User: The target is an ACT domain-containing protein from the FCB group of bacteria, and the binder is a 77-residue minibinder.

Target: MSIAVHEVEYYYAVTKNKPGEAKRLLEFLSEKSVNLLAFTAFPVDDDQSQMDFFPSDPEQLKKAAEDAGISLVGPRRAFLIQGEDKIGALYDLHLKLSNEGINVHASNAVVDGTGRFGYIIWVKKDDYRKASEALKASDWRTIHTSPPGGK

Starting binder: MLKVGDYSVFVVVFPDDDDGGDLTATVFVQKDDDDEYDVYYARAKKEKEGNLDVYIFEVRLPDGVSLTVIVVFRRDD

In silico complex, binder last:
């Protein structure tokens, strides 16, 4: 399988629906050398968007947000999937969840022309552990020290 | 940043003013270790698949790479 599934944590902030705000914030975090595994935003209503920050170092993110006066809520958990989408690999992943009765609350994928992708899946809190088991997810930091099928 | 090839990609989605629940995506793309972000805009219609709302955005980068952004929301969850 050319897909790696990771358990990840994120923190979120709610802000006005302003594209310039997201750019400004990303620039600020870059100036503070905050590394993000992922960042996305989606509307929660006509006036507001939720911005999800997936830090590689949560304490670094929290310090930078405090300096910027941004109120973060978290941690929350999601899955980050990376790999090459050989025909139907992403559909197979959704099928595994469906077979376990797990509903994907939301998802976000970016795919390039060669089939490489990044993918984020959100599930309900009560389904997270079952989803993690069904997807054979691991902590993203342990992929180099605990390969699939390892001891 | 969502790593895709040599790029790190952020996707920000906003409601469109139009009827029908279209979304506008602002896609921030950063090359490797570059400090700069290039910004791309795309719009997608809502496509219903059962109780899912599906949005597909296409972004063309200057180096010939096409990024497809797929956003899915489940209704009544």
């Amino acid at each position: 399988m050319s897909i790696a599934v990771h358990e990840v944590e994120y923190y979120y902030a709610v802000t006005k629906n302003k594209p310039g705000e997201a750019k400004r914030l990303l620039e600020f975090l870059s100036e503070k050398s905050v590394n993000l595994l992922a960042f996305t935003a989606f509307p929660v209503d006509d006036d507001q968007s939720q911005m999800d920050f997936f830090p590689s170092d949560p304490e670094q993110l929290k310090k930078a947000a405090e300096d910027a006066g941004i109120s973060l809520v978290g941690p929350r958990r999601a899955f980050l999937i990376q790999g090459e989408d050989k025909i139907g690999a992403l559909y197979d992943l959704h099928l595994k969840l469906s077979n376990e009765g797990i509903n994907v609350h939301a998802s976000n994928a970016v795919v390039d022309g060669t089939g490489r992708f990044g993918y984020i899946i959100w599930v309900k809190k009560d389904d997270y552990r079952k989803a993690s088991e069904a997807l054979k997810a691991s902590d993203w930091r342990t992929i180099h020290t605990s390969p699939p099928g390892g001891k | 940043m969502l790593k895709v090839g040599d790029y790190s990609v952020f996707v920000v989605v906003f409601p469109d003013d139009d009827d029908g629940g279209d979304l506008t995506a602002t896609v921030f793309v950063q090359k490797d270790d570059d400090d700069e972000y290039d910004v791309y805009y795309a719009r997608a219609k809502k496509e219903k698949e059962g109780n899912l709302d599906v949005y597909i955005f296409e972004v063309r980068l200057p180096d010939g790479v096409s990024l497809t952004v797929i956003v899915v929301f489940r209704r009544d969850d």

How does it sit?

Model: Binder strand 2 pairs with the target backbone at Ala41, and strand 7 runs along target His105 to Gly113. Binder Leu2, Val4 and Val9 gather around target Val110, while Phe10 and Phe28 rest against a helix. All structures and outcomes here are model predictions, untested by experiment.

User: Could changing binder phenylalanine 28 to threonine, valine 65 to leucine and leucine 67 to histidine weaken the interaction?

Model: Yes, it likely does, so the starting design remains the baseline. Phe28, on strand 3, packs against target Lys23 and Leu26. On strand 7, Leu67 meets target Asp112 and Val65 has no steady partner. The mutant cannot be placed reliably, so its contacts are unknown.

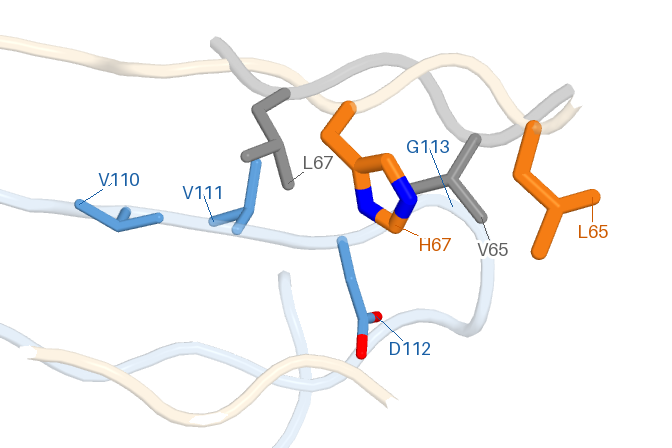
Leucine 67 to histidine and valine 65 to leucine near target Val110 to Gly113, with old side chains gray, new ones orange and target residues blue. Throughout, dashed lines are the polar contacts of just the one model drawn; the discussion ignores those that don't recur across predictions.

User: Weaker or stronger: phenylalanine 28 to glutamine, valine 65 to glutamate and leucine 67 to valine?

Model: Predicted weaker, again with an uncertain pose. Both mutants remove the aromatic ring beside the target helix, a plausible cost, but neither isolates it.

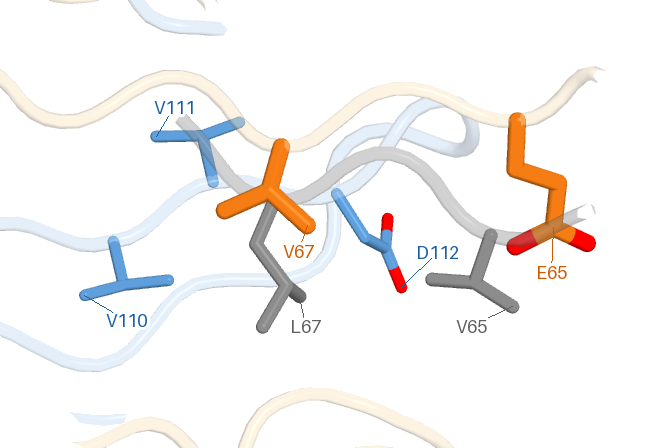
Leucine 67 to valine and valine 65 to glutamate near target Val110 to Asp112.

User: If phenylalanine 73 to arginine were the only difference, would binding remain the same?

Model: No, predicted binding increases greatly, making this the baseline. On strand 7, arginine keeps the packing against target Phe42 and Ala106 and adds hydrogen bonds to Asn108 and the Ser107 backbone. Its long stem and polar tip seem to suit this mixed surface. Binder Val13, Leu23 and Val71 also gain contact with target Phe42.

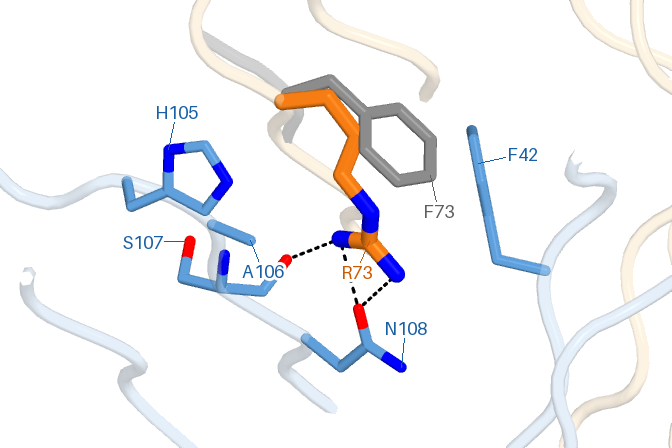
Phenylalanine 73 to arginine beside target Phe42, Ala106, Ser107 and Asn108.

User: Could leucine 52 to tyrosine, serine 66 to lysine and valine 72 to threonine weaken the interaction?

Model: Unlikely; predicted binding strengthens, and all three join the baseline. On strand 6, Tyr52 packs against target Val104 and hydrogen-bonds to its backbone, where leucine had no steady contact. On strand 7, Thr72 keeps its backbone pairing with target Ser107 and adds hydrogen bonds there, while Lys66 loses the backbone bond to target Gly113. The new hydroxyls may help, but the credit is shared.

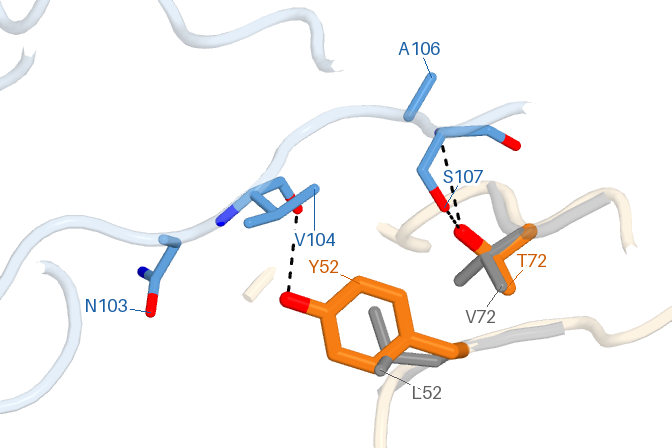
Valine 72 to threonine and leucine 52 to tyrosine near target Ser107 and Val104.

User: Weaker or stronger: methionine 1 to glutamate, leucine 2 to methionine and arginine 74 to glutamate?

Model: Weaker in the model, so the baseline stays. The binder's first two residues keep their contacts, but Glu74, on strand 7, stops packing against target Asn103, and binder Leu67 leaves target Val110. These shifts don't identify a cause.

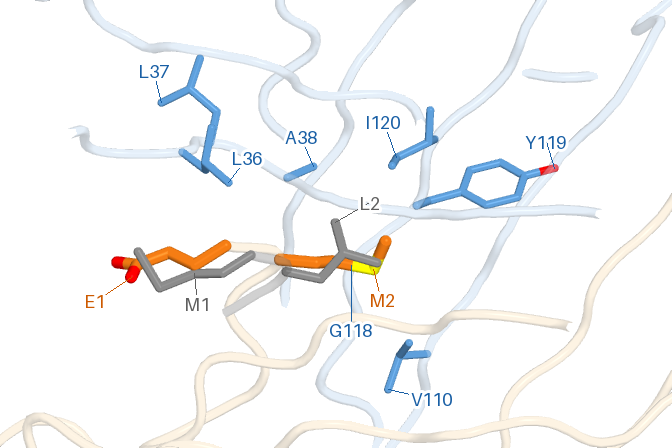
Leucine 2 to methionine and methionine 1 to glutamate near target Leu36, Leu37 and Val110.

User: With tyrosine 52 to phenylalanine, isoleucine 70 to alanine and arginine 74 to glutamine, would binding remain the same?

Model: Yes, roughly, by prediction, and the baseline stands. Phe52 trades target Val104 for His105, and Gln74 hydrogen-bonds to target Asn103. Ala70, on strand 7, still pairs with target Ala109 through the backbone, which needs no large side chain.

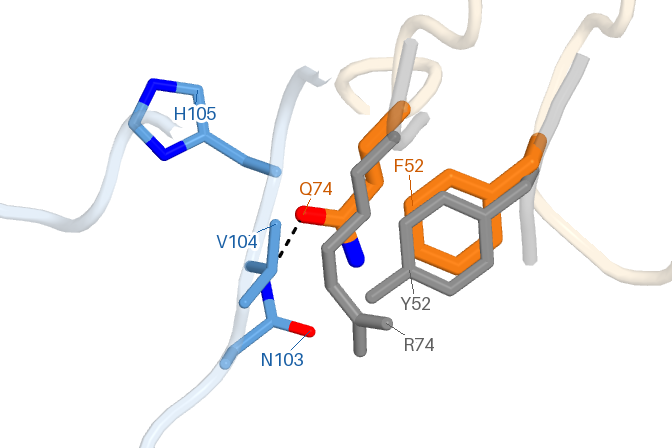
Arginine 74 to glutamine and tyrosine 52 to phenylalanine beside target Asn103 to His105.

User: Could leucine 2 to arginine, threonine 68 to leucine and valine 71 to glutamate weaken the interaction?

Model: Unlikely; predicted binding stays similar, and none is kept. Arg2, on strand 1, leaves target Val110 and hydrogen-bonds to Asn108 and Gly118. On strand 7, Glu71 also bonds to target Asn108, and Leu68 keeps its backbone pairing. Binder Met1 and Arg73 lose hydrogen bonds, perhaps cancelling the gains.

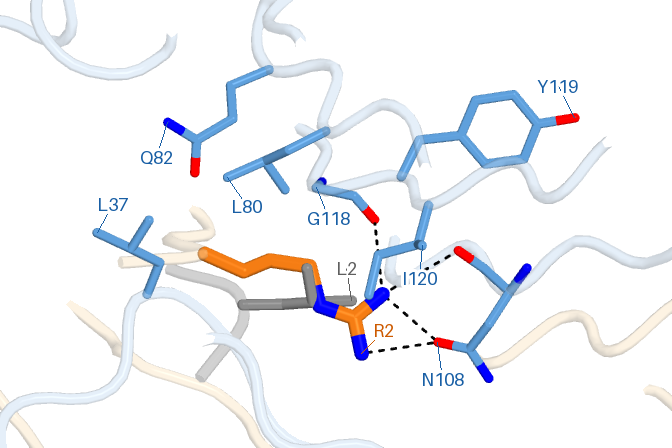
Leucine 2 to arginine among target Leu37, Asn108, Gly118 and Ile120.

User: Weaker or stronger: lysine 3 to valine, proline 15 to valine and arginine 73 to alanine?

Model: Predicted weaker, so they are dropped. Position 3, on strand 1, only grazes the target either way, and Val15, on strand 2, still meets target Pro43. Ala73 is too short to keep arginine's packing on target Phe42 or its hydrogen bonds. That is the likeliest cost, though it isn't isolated here.

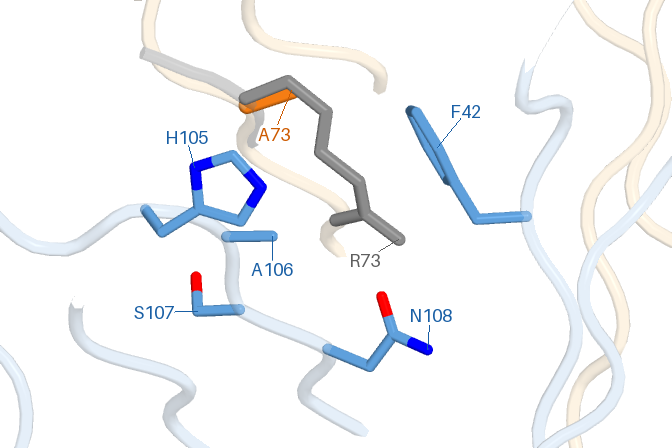
Arginine 73 to alanine beside target Phe42 and His105 to Asn108.

User: With glutamine 30 to arginine, tyrosine 55 to tryptophan and aspartate 77 to asparagine, would binding remain the same?

Model: No, it is expected to increase, giving a new baseline. Trp55, on strand 6, meets target Phe42 as tyrosine did, with a broader ring. Arg30, on strand 3, and the terminal Asn77 only brush the target, while binder Leu23 gains target Pro43. The contacts don't clearly explain the gain.

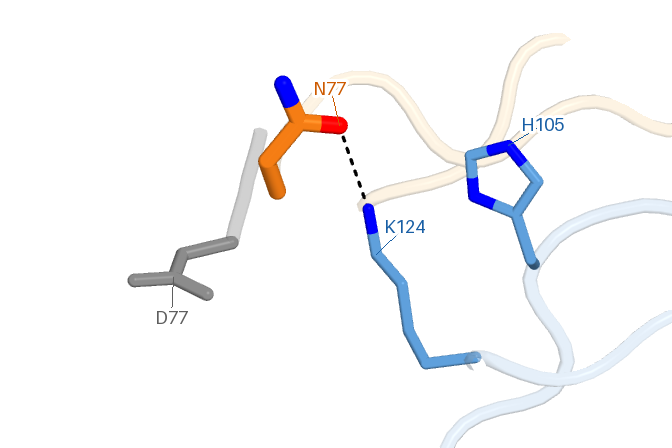
Aspartate 77 to asparagine near target His105 and Lys124, with the old binder laid onto the new pose.

User: Could leucine 2 to methionine, proline 15 to lysine and arginine 74 to glutamate weaken the interaction?

Model: Unlikely; modelled binding is similar, and the baseline holds. Met2 adds packing on target Leu80, Lys15 forms a salt bridge with target Asp46, and Glu74 hydrogen-bonds to target Asn103. A few contacts fade elsewhere. Met2 and Glu74 thus appear tolerable in this setting.

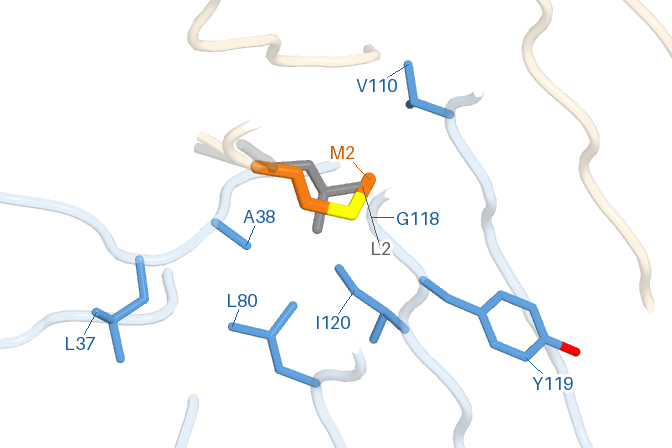
Leucine 2 to methionine among target Leu80, Val110 and Ile120.

User: Weaker or stronger: lysine 3 to glutamate, phenylalanine 10 to asparagine and tyrosine 52 to leucine?

Model: Weaker, the model predicts, so none carries forward. Glu3 stays peripheral, and Leu52 gives up the hydrogen bond to target Val104. Asn10, on strand 2, bonds to the target Phe39 backbone but loses Leu36 and Ala38. A small polar residue may cover that hydrophobic patch poorly.

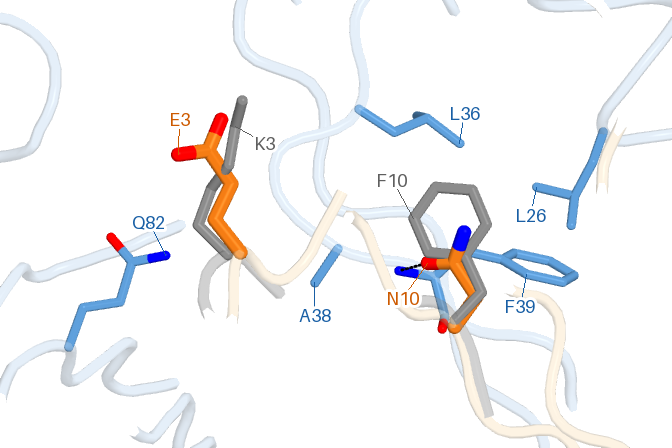
Phenylalanine 10 to asparagine and lysine 3 to glutamate near target Leu26, Phe39 and Gln82.

User: If proline 15 to lysine were the only difference, would binding remain the same?

Model: Yes, predicted binding is similar, so proline stays. Lysine keeps target Pro43 and swaps packing on Asn17 for the Asp46 salt bridge. Competition from water may limit that bridge's worth.

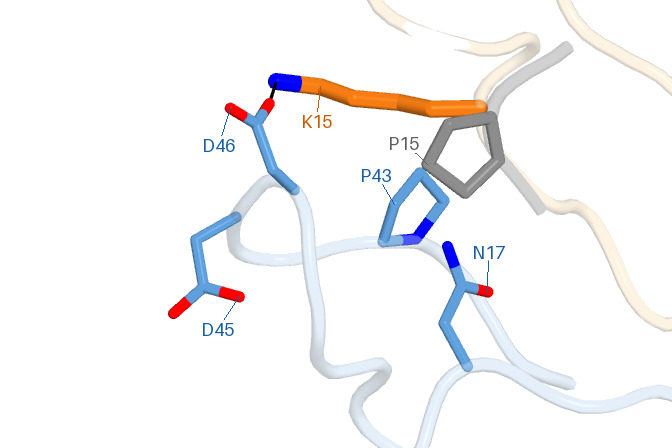
Proline 15 to lysine near target Asn17, Pro43 and Asp46.

User: Could phenylalanine 14 to tyrosine weaken the interaction?

Model: Unlikely; it should stay similar in the model, and isn't adopted. On strand 2, tyrosine keeps target Asn17, loses Ser49, and packs against Lys18 while bonding to its backbone. The exchange appears even.

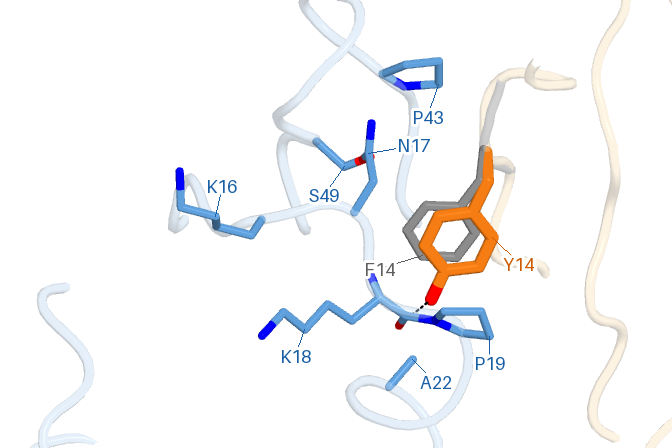
Phenylalanine 14 to tyrosine near target Asn17, Lys18 and Ser49.

User: Weaker or stronger: tyrosine 52 to methionine?

Model: Neither, by prediction, so tyrosine stays. Methionine hardly reaches target Val104 and loses the hydrogen bond, suggesting that this bond is dispensable.

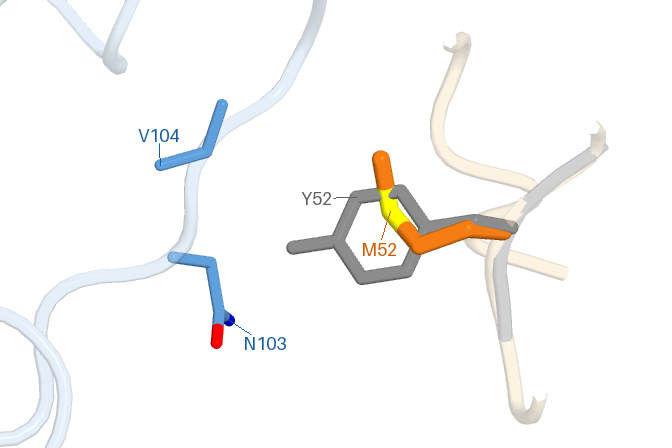
Tyrosine 52 to methionine beside target Asn103 and Val104.

User: With valine 11 to methionine, valine 13 to leucine and phenylalanine 14 to glutamine, would binding remain the same?

Model: No, predicted binding increases, and this mutant becomes the baseline. All three lie on strand 2. Met11 and Leu13 keep the pairing with target Ala41, though bonding to Thr40 and packing on Pro43 lapse. Leu13 and Gln14 add hydrogen bonds to target Asn17, and Gln14 packs against Pro19. Binder Met1 also settles onto target Leu26, Leu36 and Phe39. Either region could contribute.

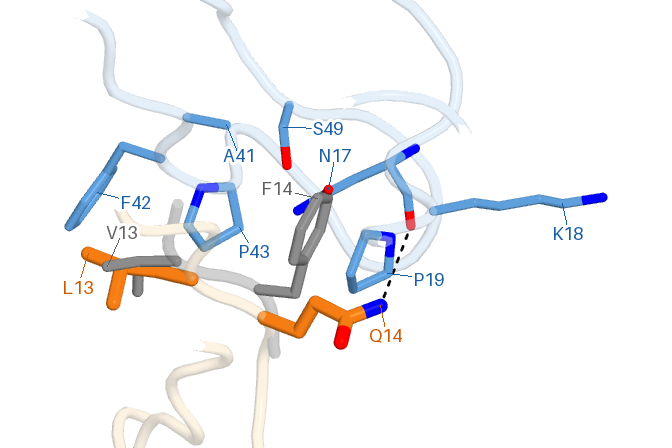
Valine 13 to leucine and phenylalanine 14 to glutamine near target Asn17, Pro19 and Phe42.

User: Could valine 4 to isoleucine weaken the interaction?

Model: Yes, it likely does, so valine stays. On strand 1, isoleucine keeps target Val110, Asp112 and Phe117 and adds Arg116. Binder Phe10 gains packing, but Met1 loses its hydrophobic contacts. The extra bulk may shift the binder's N-terminus.

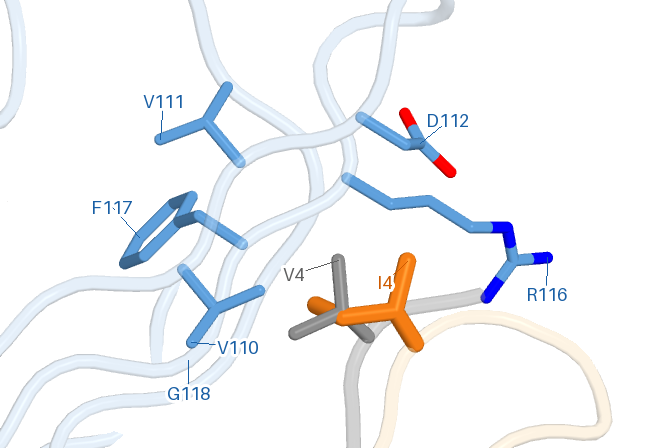
Valine 4 to isoleucine among target Val110, Asp112, Arg116 and Phe117.

User: Weaker or stronger: aspartate 38 to threonine?

Model: Neither, in the model, and the baseline is unchanged. This strand 4 position makes no steady target contact with either side chain.

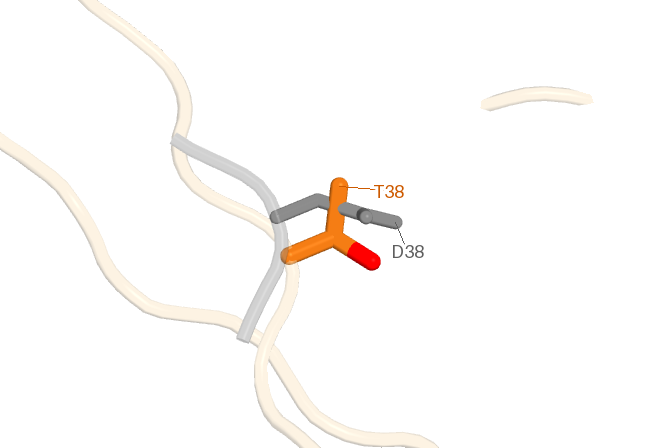
Aspartate 38 to threonine, with no target residue close enough to draw.

User: Which design is best overall, and what does this target want?

Model: The baseline carrying Met11, Leu13, Gln14, Arg30, Tyr52, Trp55, Lys66, Thr72, Arg73 and Asn77 has a confidently modelled interface and is predicted to bind far better than the start.

Final binder: MLKVGDYSVFMVLQPDDDDGGDLTATVFVRKDDDDEYDVYYARAKKEKEGNYDVWIFEVRLPDGVKLTVIVTRRRDN

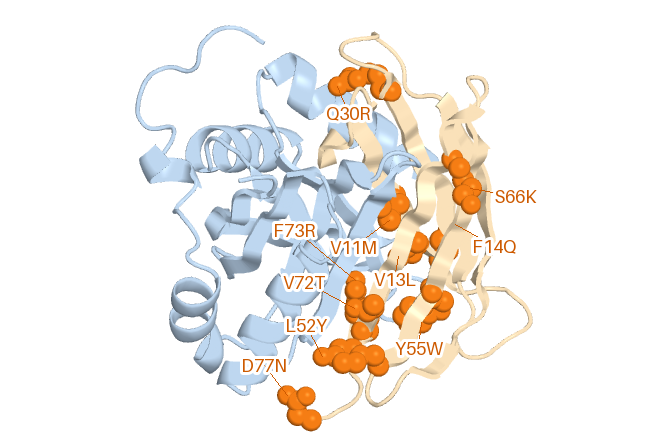
The final complex, with the target pale blue, the binder pale orange and substituted side chains as orange spheres.

The predictions favor backbone pairing along binder strands 2 and 7, with arginine at 73 to pack on target Phe42 and hydrogen-bond to Ser107 and Asn108. They also favor valine over isoleucine at binder position 4.

Less certainly, since these changes came in groups, they favor aromatics at binder positions 10, 28 and 55, methionine at 1, leucine at 67, threonine at 72, and a Met11, Leu13, Gln14 stretch leading toward target Asn17. Binder positions 15, 38, 52 and 74 look more forgiving.

They argue against shortening Arg73, putting polar residues at binder positions 10 or 28, and assuming that an extra hydrogen bond or salt bridge will improve binding.